# A nanobody interface with an antitoxin domain

The target is the antitoxin Xre/MbcA/ParS-like toxin-binding domain-containing protein from Sulfitobacter.

Target sequence: MMTSDEKQAILCAIPKLFTRWELTEQQSFELLGVSREKWNRIQAGHCEEPLTEDQSMRAGTLIGIHVALGTIFTKPRCYNWLRLPNRAAFFAGQPAITVMIAGGLPTIIRVRQYLEAELAM

Starting nanobody, numbered sequentially along its chain: EVQLVESGGGLVQPGGSLTLSCAASGSDFSDYKMAWYRQAPGKKRELVAGINIKDYTNYMDSVKGRFTISRDNAKNSVYLQMNSLRAEDTAVYYCAARDSKGLQITPWYWGQGTLVTVSS

Predicted complex (target, then binder):
């Protein structure tokens, strides 16, 4: 369970991460599971925004995905990987971003697990 | 396609040390994740240590603190420094490589193996 300080630190990092991932506004709020209006406040620097447990876990898991990608790939692949079509069975030719938006938190967690398995091999 | 040639195996006493080397030839070595596997008689081949293209390393539990994997991209080589060797480390050690340039997991390429015997 994350503390309030940990949740705030994670949320403060999310706008910079999504900029590095070159996400659209729509991809950003859909991926985080917040309204467009809440996303606009977060993007403007309001790191104290209350989040549901689901949204907090999404944010934390996405940071974990970022760390794993940086460990596996060099630049620019570590930043563009999630936007590239992926033929692995789990992704079935779609980009990870598309699959994560469609599947929500359980799928975001599975993407993190997919990347962490590569590190254990 | 990559070809792998191991060297450095031999007979060593318990508590001793060996350095295994693996020379790679073929495609861009820096795009390959490298690993050492071992197989003792009657046992399944098991991962010993891996090192990815970003130099992130992983080890099986029984060798942590005793073995060190490293790579030298300029020499197209990967190494396994083995210290504090035990009888249970006796095995054929295989160098392995797989292409990490793409997004998908690819099959491992294997070397021929080098025998390490730890015995009094």
């Amino acid at each position: 369970m994350m503390t309030s300080d940990e949740k705030q630190a994670i949320l403060c990092a999310i706008p910079k991460l999504f900029t590095r991932w070159e996400l659209t506004e729509q991809q950003s709020f859909e991926l985080l599971g917040v309204s467009r209006e809440k996303w606009n406040r977060i993007q403007a620097g309001h790191c104290e925004e209350p989040l549901t447990e689901d949204q907090s876990m999404r944010a934390g898991t996405l940071i974990g995905i970022h760390v794993a990608l940086g460990t596996i790939f060099t630049k620019p692949r570590c930043y563009n990987w999630l936007r590239l079509p992926n033929r692995a069975a789990f992704f079935a030719g779609q980009p990870a971003i598309t699959v994560m938006i469609a599947g929500g938190l359980p799928t975001i967690i599975r993407v993190r697990q997919y990347l962490e398995a590569e590190l254990a091999m | 396609e990559v070809q792998l040639v191991e060297s450095g195996g031999g007979l060593v006493q318990p508590g001793g040390s060996l350095t295994l080397s693996c020379a790679a030839s073929g495609s861009d070595f820096s795009d390959y994740k490298m690993a050492w596997y071992r197989q003792a008689p009657g046992k399944k081949r098991e991962l010993v240590a891996g090192i990815n293209i970003k130099d992130y390393t992983n080890y099986m539990d029984s060798v942590k603190g005793r073995f060190t994997i490293s790579r030298d991209n300029a020499k197209n080589s990967v190494y396994l420094q083995m210290n504090s060797l035990r009888a249970e480390d006796t095995a054929v050690y295989y160098c392995a490589a797989r292409d990490s340039k793409g997004l998908q997991i690819t099959p491992w390429y294997w070397g021929q193996g080098t025998l390490v015997t730890v015995s009094s």

All structures and changes in binding described here are predictions, not measurements.

## Contacts across the three CDRs

The first variant combines p.Lys33Arg, p.Lys54Arg and p.Gly102Tyr, one in each CDR, and is predicted to bind far more weakly than the start. Originally, binder Lys33 hydrogen-bonds to the target backbone at Glu118 and Met121, and binder Lys54 does so at Gly70 and Phe73. The variant cannot be placed reliably, and no single edit can be blamed.

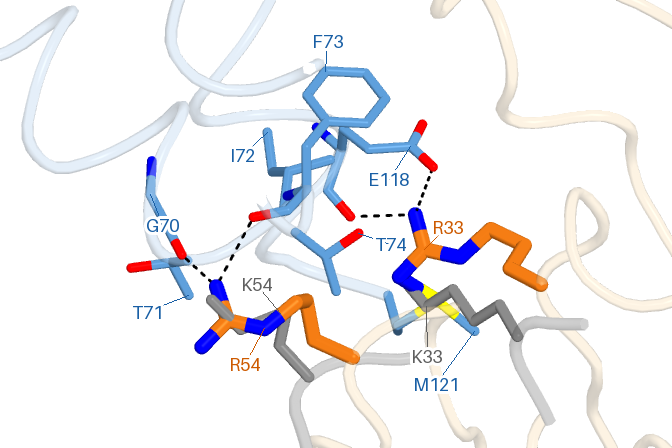
Edits p.Lys54Arg and p.Lys33Arg, old side chains gray and new ones orange, with target residues including Gly70, Phe73 and Glu118 in blue. In every panel, a dashed line is a polar contact in that particular model; only those that persist from model to model count as bonds in the text.

With p.Lys33His in CDR1, p.Tyr56Trp in CDR2 and p.Leu103His in CDR3, computed binding drops steeply. Binder Tyr56 originally rests against target Thr71 and Leu119, and binder Leu103 against target Arg77, Trp81 and Leu84. Altered shape and polarity may spoil that fit, but no dependable pose shows how.

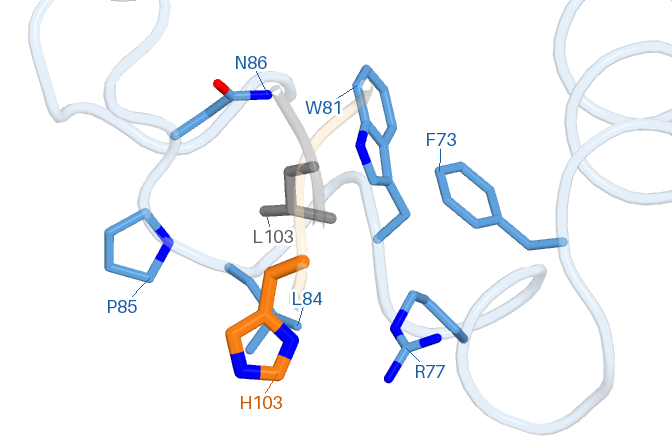
Edit p.Leu103His beside target Arg77, Trp81 and Leu84.

The CDR3 pair p.Lys101His and p.Leu103Phe leaves predicted binding about level. Binder residue 101 loses its backbone hydrogen bond to target Arg77, while residue 103 trades its earlier contacts for packing and a backbone hydrogen bond with target Asn86. These changes may offset each other. The start remains the best design so far.

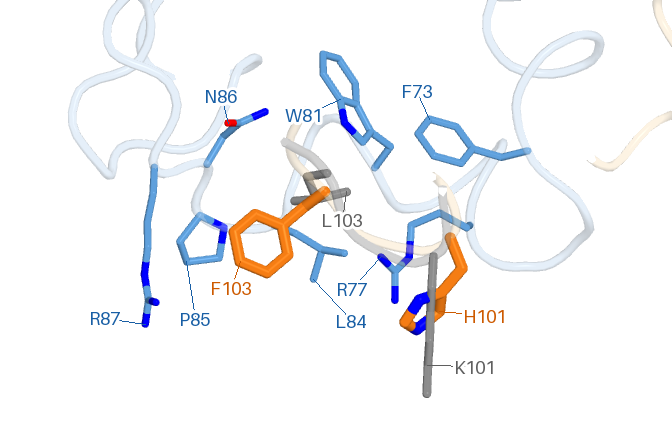
Edits p.Leu103Phe and p.Lys101His with target Phe73, Arg77 and Asn86.

On its own, p.Gly102Tyr is expected to help, and it is carried forward. Glycine only grazes target Phe73, whereas tyrosine lies against target Arg77 and makes a backbone hydrogen bond to Trp81. The ring plausibly adds packing surface, though contacts elsewhere also shift. This suggests that one or both arginines drive the first variant's decline.

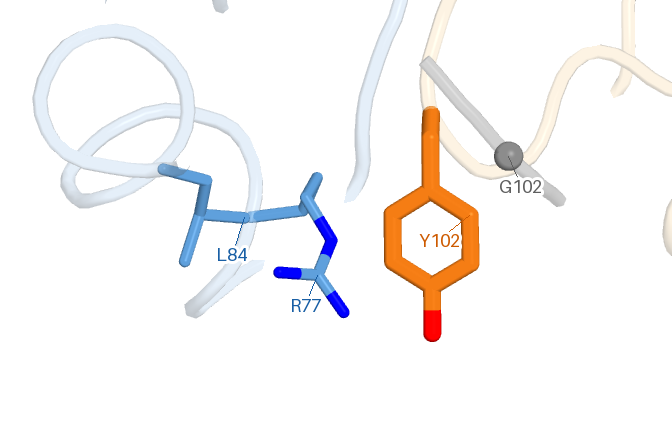
Edit p.Gly102Tyr near target Arg77 and Leu84.

Computed binding falls sharply with p.Asn52Ser in CDR2. The asparagine hydrogen-bonds to the backbone of target Thr71, and the variant has no convincing pose. Serine is also polar, but may be too short to reach.

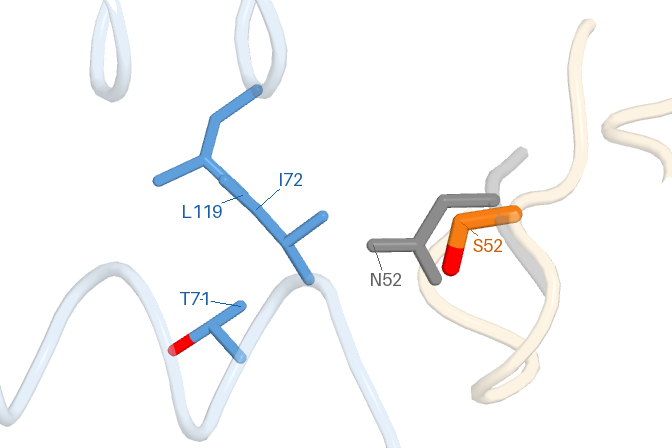
Edit p.Asn52Ser with target Thr71, Ile72 and Leu119.

## CDR3 near target Arg87 and Tyr114

A variant carrying p.Gln104Lys and p.Thr106Gly is predicted to bind more tightly and becomes the best design so far. Binder residue 104 moves from target Asn86 to Tyr114, whose aromatic ring may suit lysine's long, positively charged side chain. Binder residue 106 has no lasting contact in either form, but glycine could let the loop rearrange, so either edit may contribute.

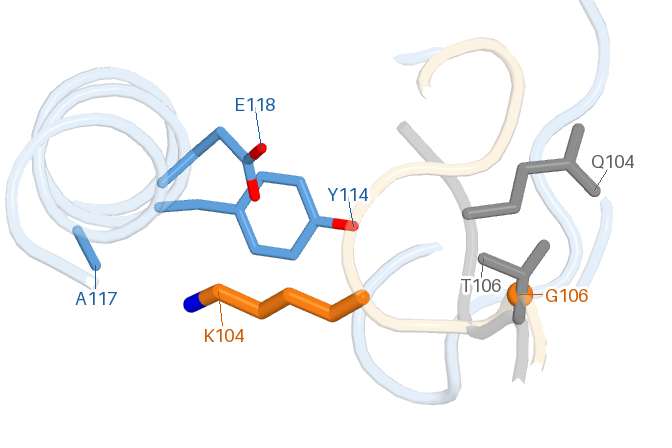
Edits p.Gln104Lys and p.Thr106Gly near target Tyr114 and Glu118, with the old binder overlaid on the new pose.

Next door, p.Ile105Pro is expected to hurt. Isoleucine touches target Arg87 and Ala88, while proline keeps only Ala88. Binder Lys101 and Lys104 also lose their packing, suggesting that proline's rigid ring reshapes the loop.

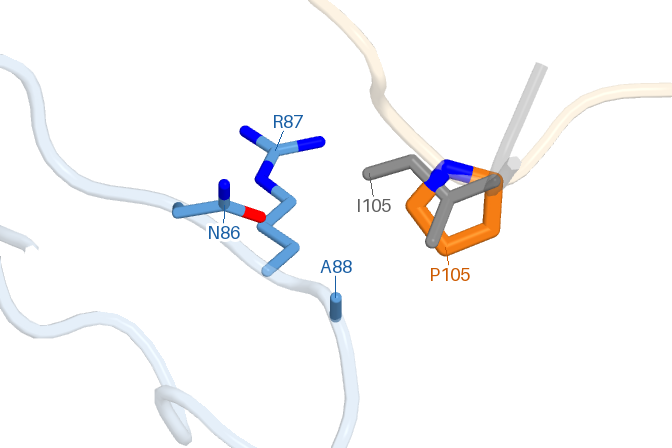
Edit p.Ile105Pro beside target Asn86, Arg87 and Ala88.

With p.Lys104Val, computed binding goes down. Valine meets target Arg87 instead of Tyr114, and binder Ile105 loses its own contact with that arginine. A short, branched side chain seems a poor substitute for lysine's reach and charge.

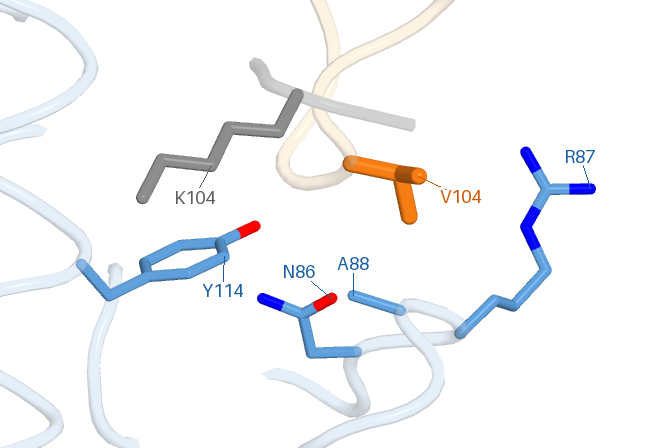
Edit p.Lys104Val with target Arg87 and Tyr114, the old binder superimposed on the new pose.

## CDR1 and CDR2 around target Thr71 and Glu118

Together, p.Lys54Arg, p.Tyr56Asn and p.Asn58Val are expected to hurt badly. In the best design so far, binder Lys54 and Tyr56 both lean on target Thr71, and binder Asn58 hydrogen-bonds to the target backbone at Ala120 and Met121. No reliable complex emerges. Valine's side chain cannot form such bonds, though its share of the loss is unknown.

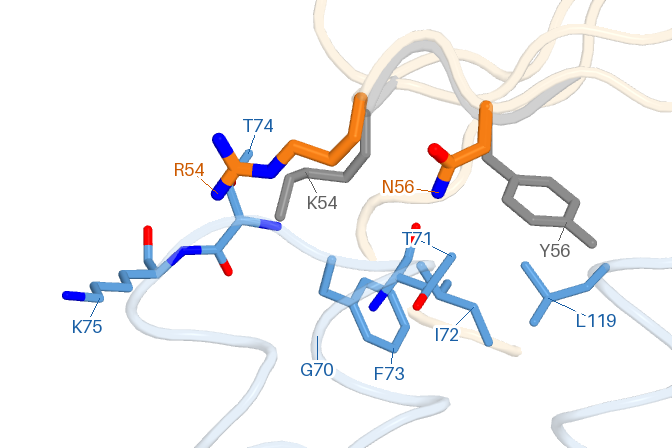
Edits p.Lys54Arg and p.Tyr56Asn near target Gly70, Thr71 and Leu119, with the variant overlaid on the earlier pose.

The single edit p.Lys33Asn gives a variant predicted to bind much more weakly. Lysine forms a salt bridge with target Glu118 and hydrogen-bonds to its backbone. Asparagine still hydrogen-bonds to that residue but is shorter and neutral, which suggests that polarity alone is insufficient.

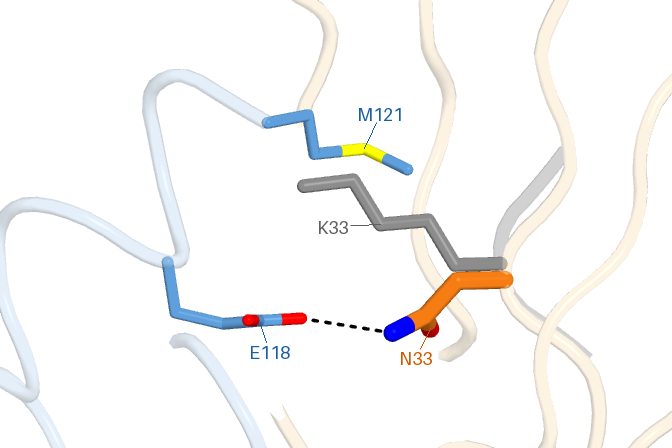
Edit p.Lys33Asn with target Glu118 and Met121.

Combining p.Lys54Ser, p.Tyr56His and the CDR3 edit p.Ser100Val sends computed binding far down. Binder Ser100 only brushes target Phe73, while the CDR2 residues cover target Thr71, Phe73, Thr74 and Leu119. Smaller side chains might leave that surface exposed, but the variant's placement is too uncertain to tell.

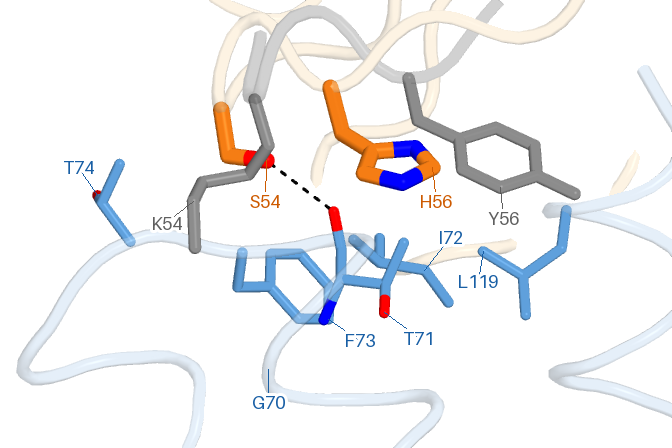
Edits p.Lys54Ser and p.Tyr56His beside target Thr71, Thr74 and Leu119.

The variant with p.Lys33Ser, p.Tyr56Met and p.Lys104Ser is predicted to bind far more weakly. It gives up the charge paired with target Glu118, the ring against target Leu119 and the long chain against target Tyr114. It has no trustworthy pose, and the effects cannot be separated.

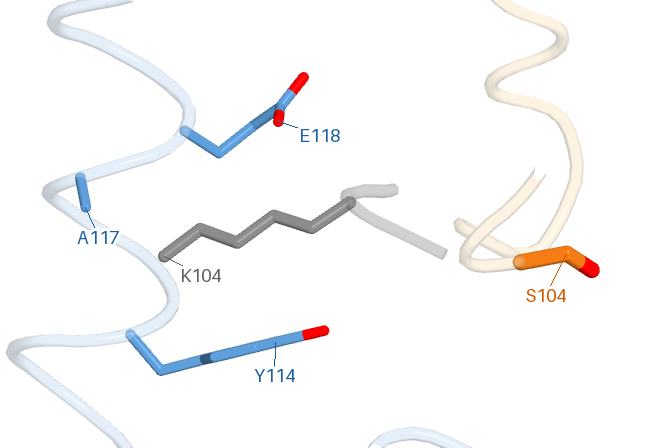
Edit p.Lys104Ser near target Tyr114, Ala117 and Glu118, with the variant superimposed on the earlier pose.

Taken alone, p.Lys33His is expected to hurt greatly. Histidine is shorter than lysine and mostly neutral, so it probably cannot sustain the salt bridge to target Glu118, although no clear pose is available to confirm this.

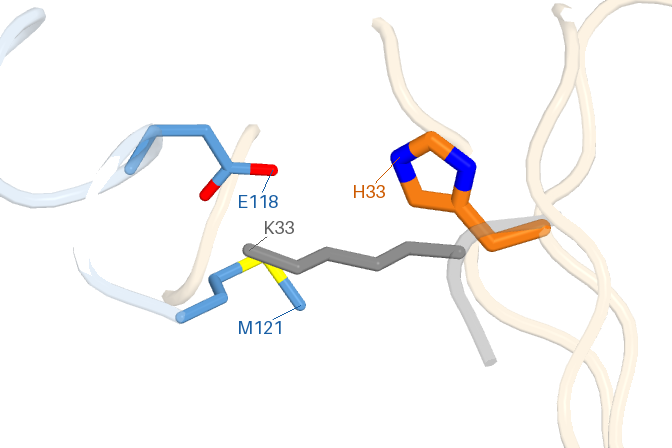
Edit p.Lys33His beside target Glu118 and Met121.

Computed binding also plunges with p.Asn52Leu and p.Asn58Leu. Leucine is close to asparagine in size but lacks the amide that bonds to the target backbone at Thr71, Ala120 and Met121. That may be why the variant finds no settled position.

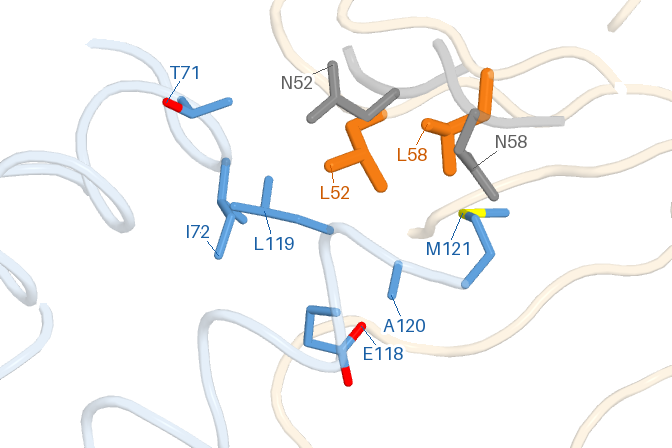
Edits p.Asn58Leu and p.Asn52Leu with target Thr71, Ala120 and Met121.

## CDR3 along the target helix bearing Tyr114 and Glu118

With p.Asp28Thr in CDR1 and p.Lys104Arg and p.Ile105Ser in CDR3, computed binding goes up, and all three edits are kept. Binder Arg104 retains lysine's contact with target Tyr114, adds a hydrogen bond to its backbone and reaches target Met121. Binder Ser105 only skims the surface that isoleucine covered, and binder residue 28 has no steady contact before or after. Arginine's broad, hydrogen-donating tip is a plausible explanation, but no variant isolates it. Binder Lys101 also ends up close to the like-charged target Arg77.

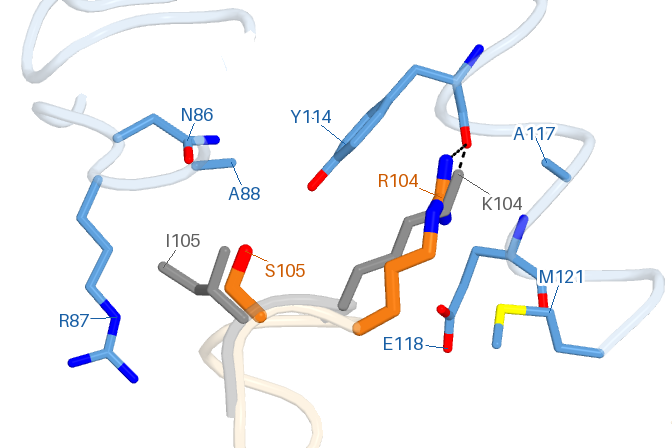
Edits p.Lys104Arg and p.Ile105Ser with target Arg87, Tyr114 and Met121.

On that background, p.Arg98Tyr is expected to hurt severely. Tyrosine touches and hydrogen-bonds to target Glu118, but arginine's salt bridge is gone, as is the bond from binder Asn58 to target Met121. As at binder position 33, a neutral hydrogen bond appears unable to replace a charge pair.

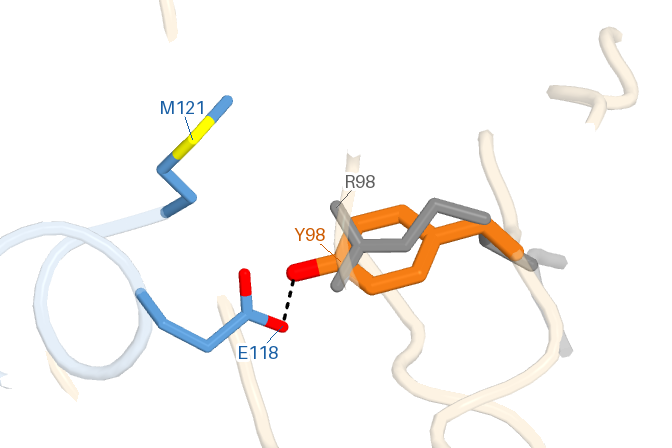
Edit p.Arg98Tyr beside target Glu118 and Met121.

## The whole interface

The best design overall carries p.Asp28Thr, p.Gly102Tyr, p.Gln104Arg (by way of lysine), p.Ile105Ser and p.Thr106Gly. Its interface is modelled with confidence, and it is predicted to bind far more tightly than the start.

Final sequence: EVQLVESGGGLVQPGGSLTLSCAASGSTFSDYKMAWYRQAPGKKRELVAGINIKDYTNYMDSVKGRFTISRDNAKNSVYLQMNSLRAEDTAVYYCAARDSKYLRSGPWYWGQGTLVTVSS

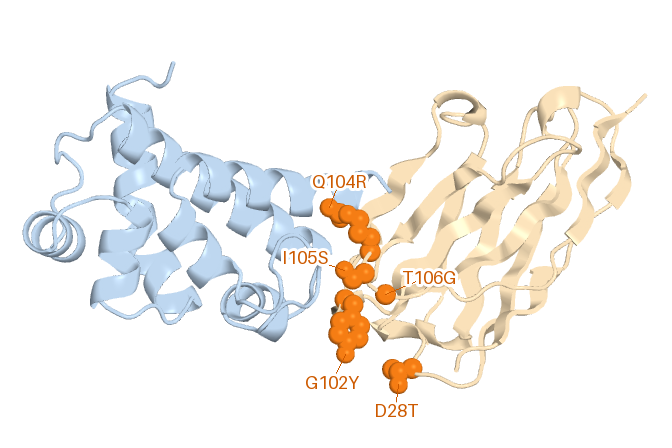
The final complex, with the target pale blue, the binder pale orange and side chains that differ from the start as orange spheres.

The predictions favor positive charge facing target Glu118, supplied by binder Lys33 and Arg98. In CDR2 they favor side chains that hydrogen-bond to the target backbone, namely binder Asn52, Lys54 and Asn58, along with the ring of Tyr56. Of these four, only Asn52 is tested alone.

In CDR3, the predictions favor tyrosine over glycine at binder position 102, where it finally rests against target Arg87. Binder position 103 accommodates a hydrophobic residue, with leucine ending up against target Phe73, Tyr114 and Glu118. Binder position 104 does best with a long, positive side chain reaching target Tyr114.

The edits to avoid, by these predictions, are neutral replacements at binder positions 33 and 98, shortening Asn52, swapping both contacting CDR2 asparagines for leucine, valine at 104 and proline at 105.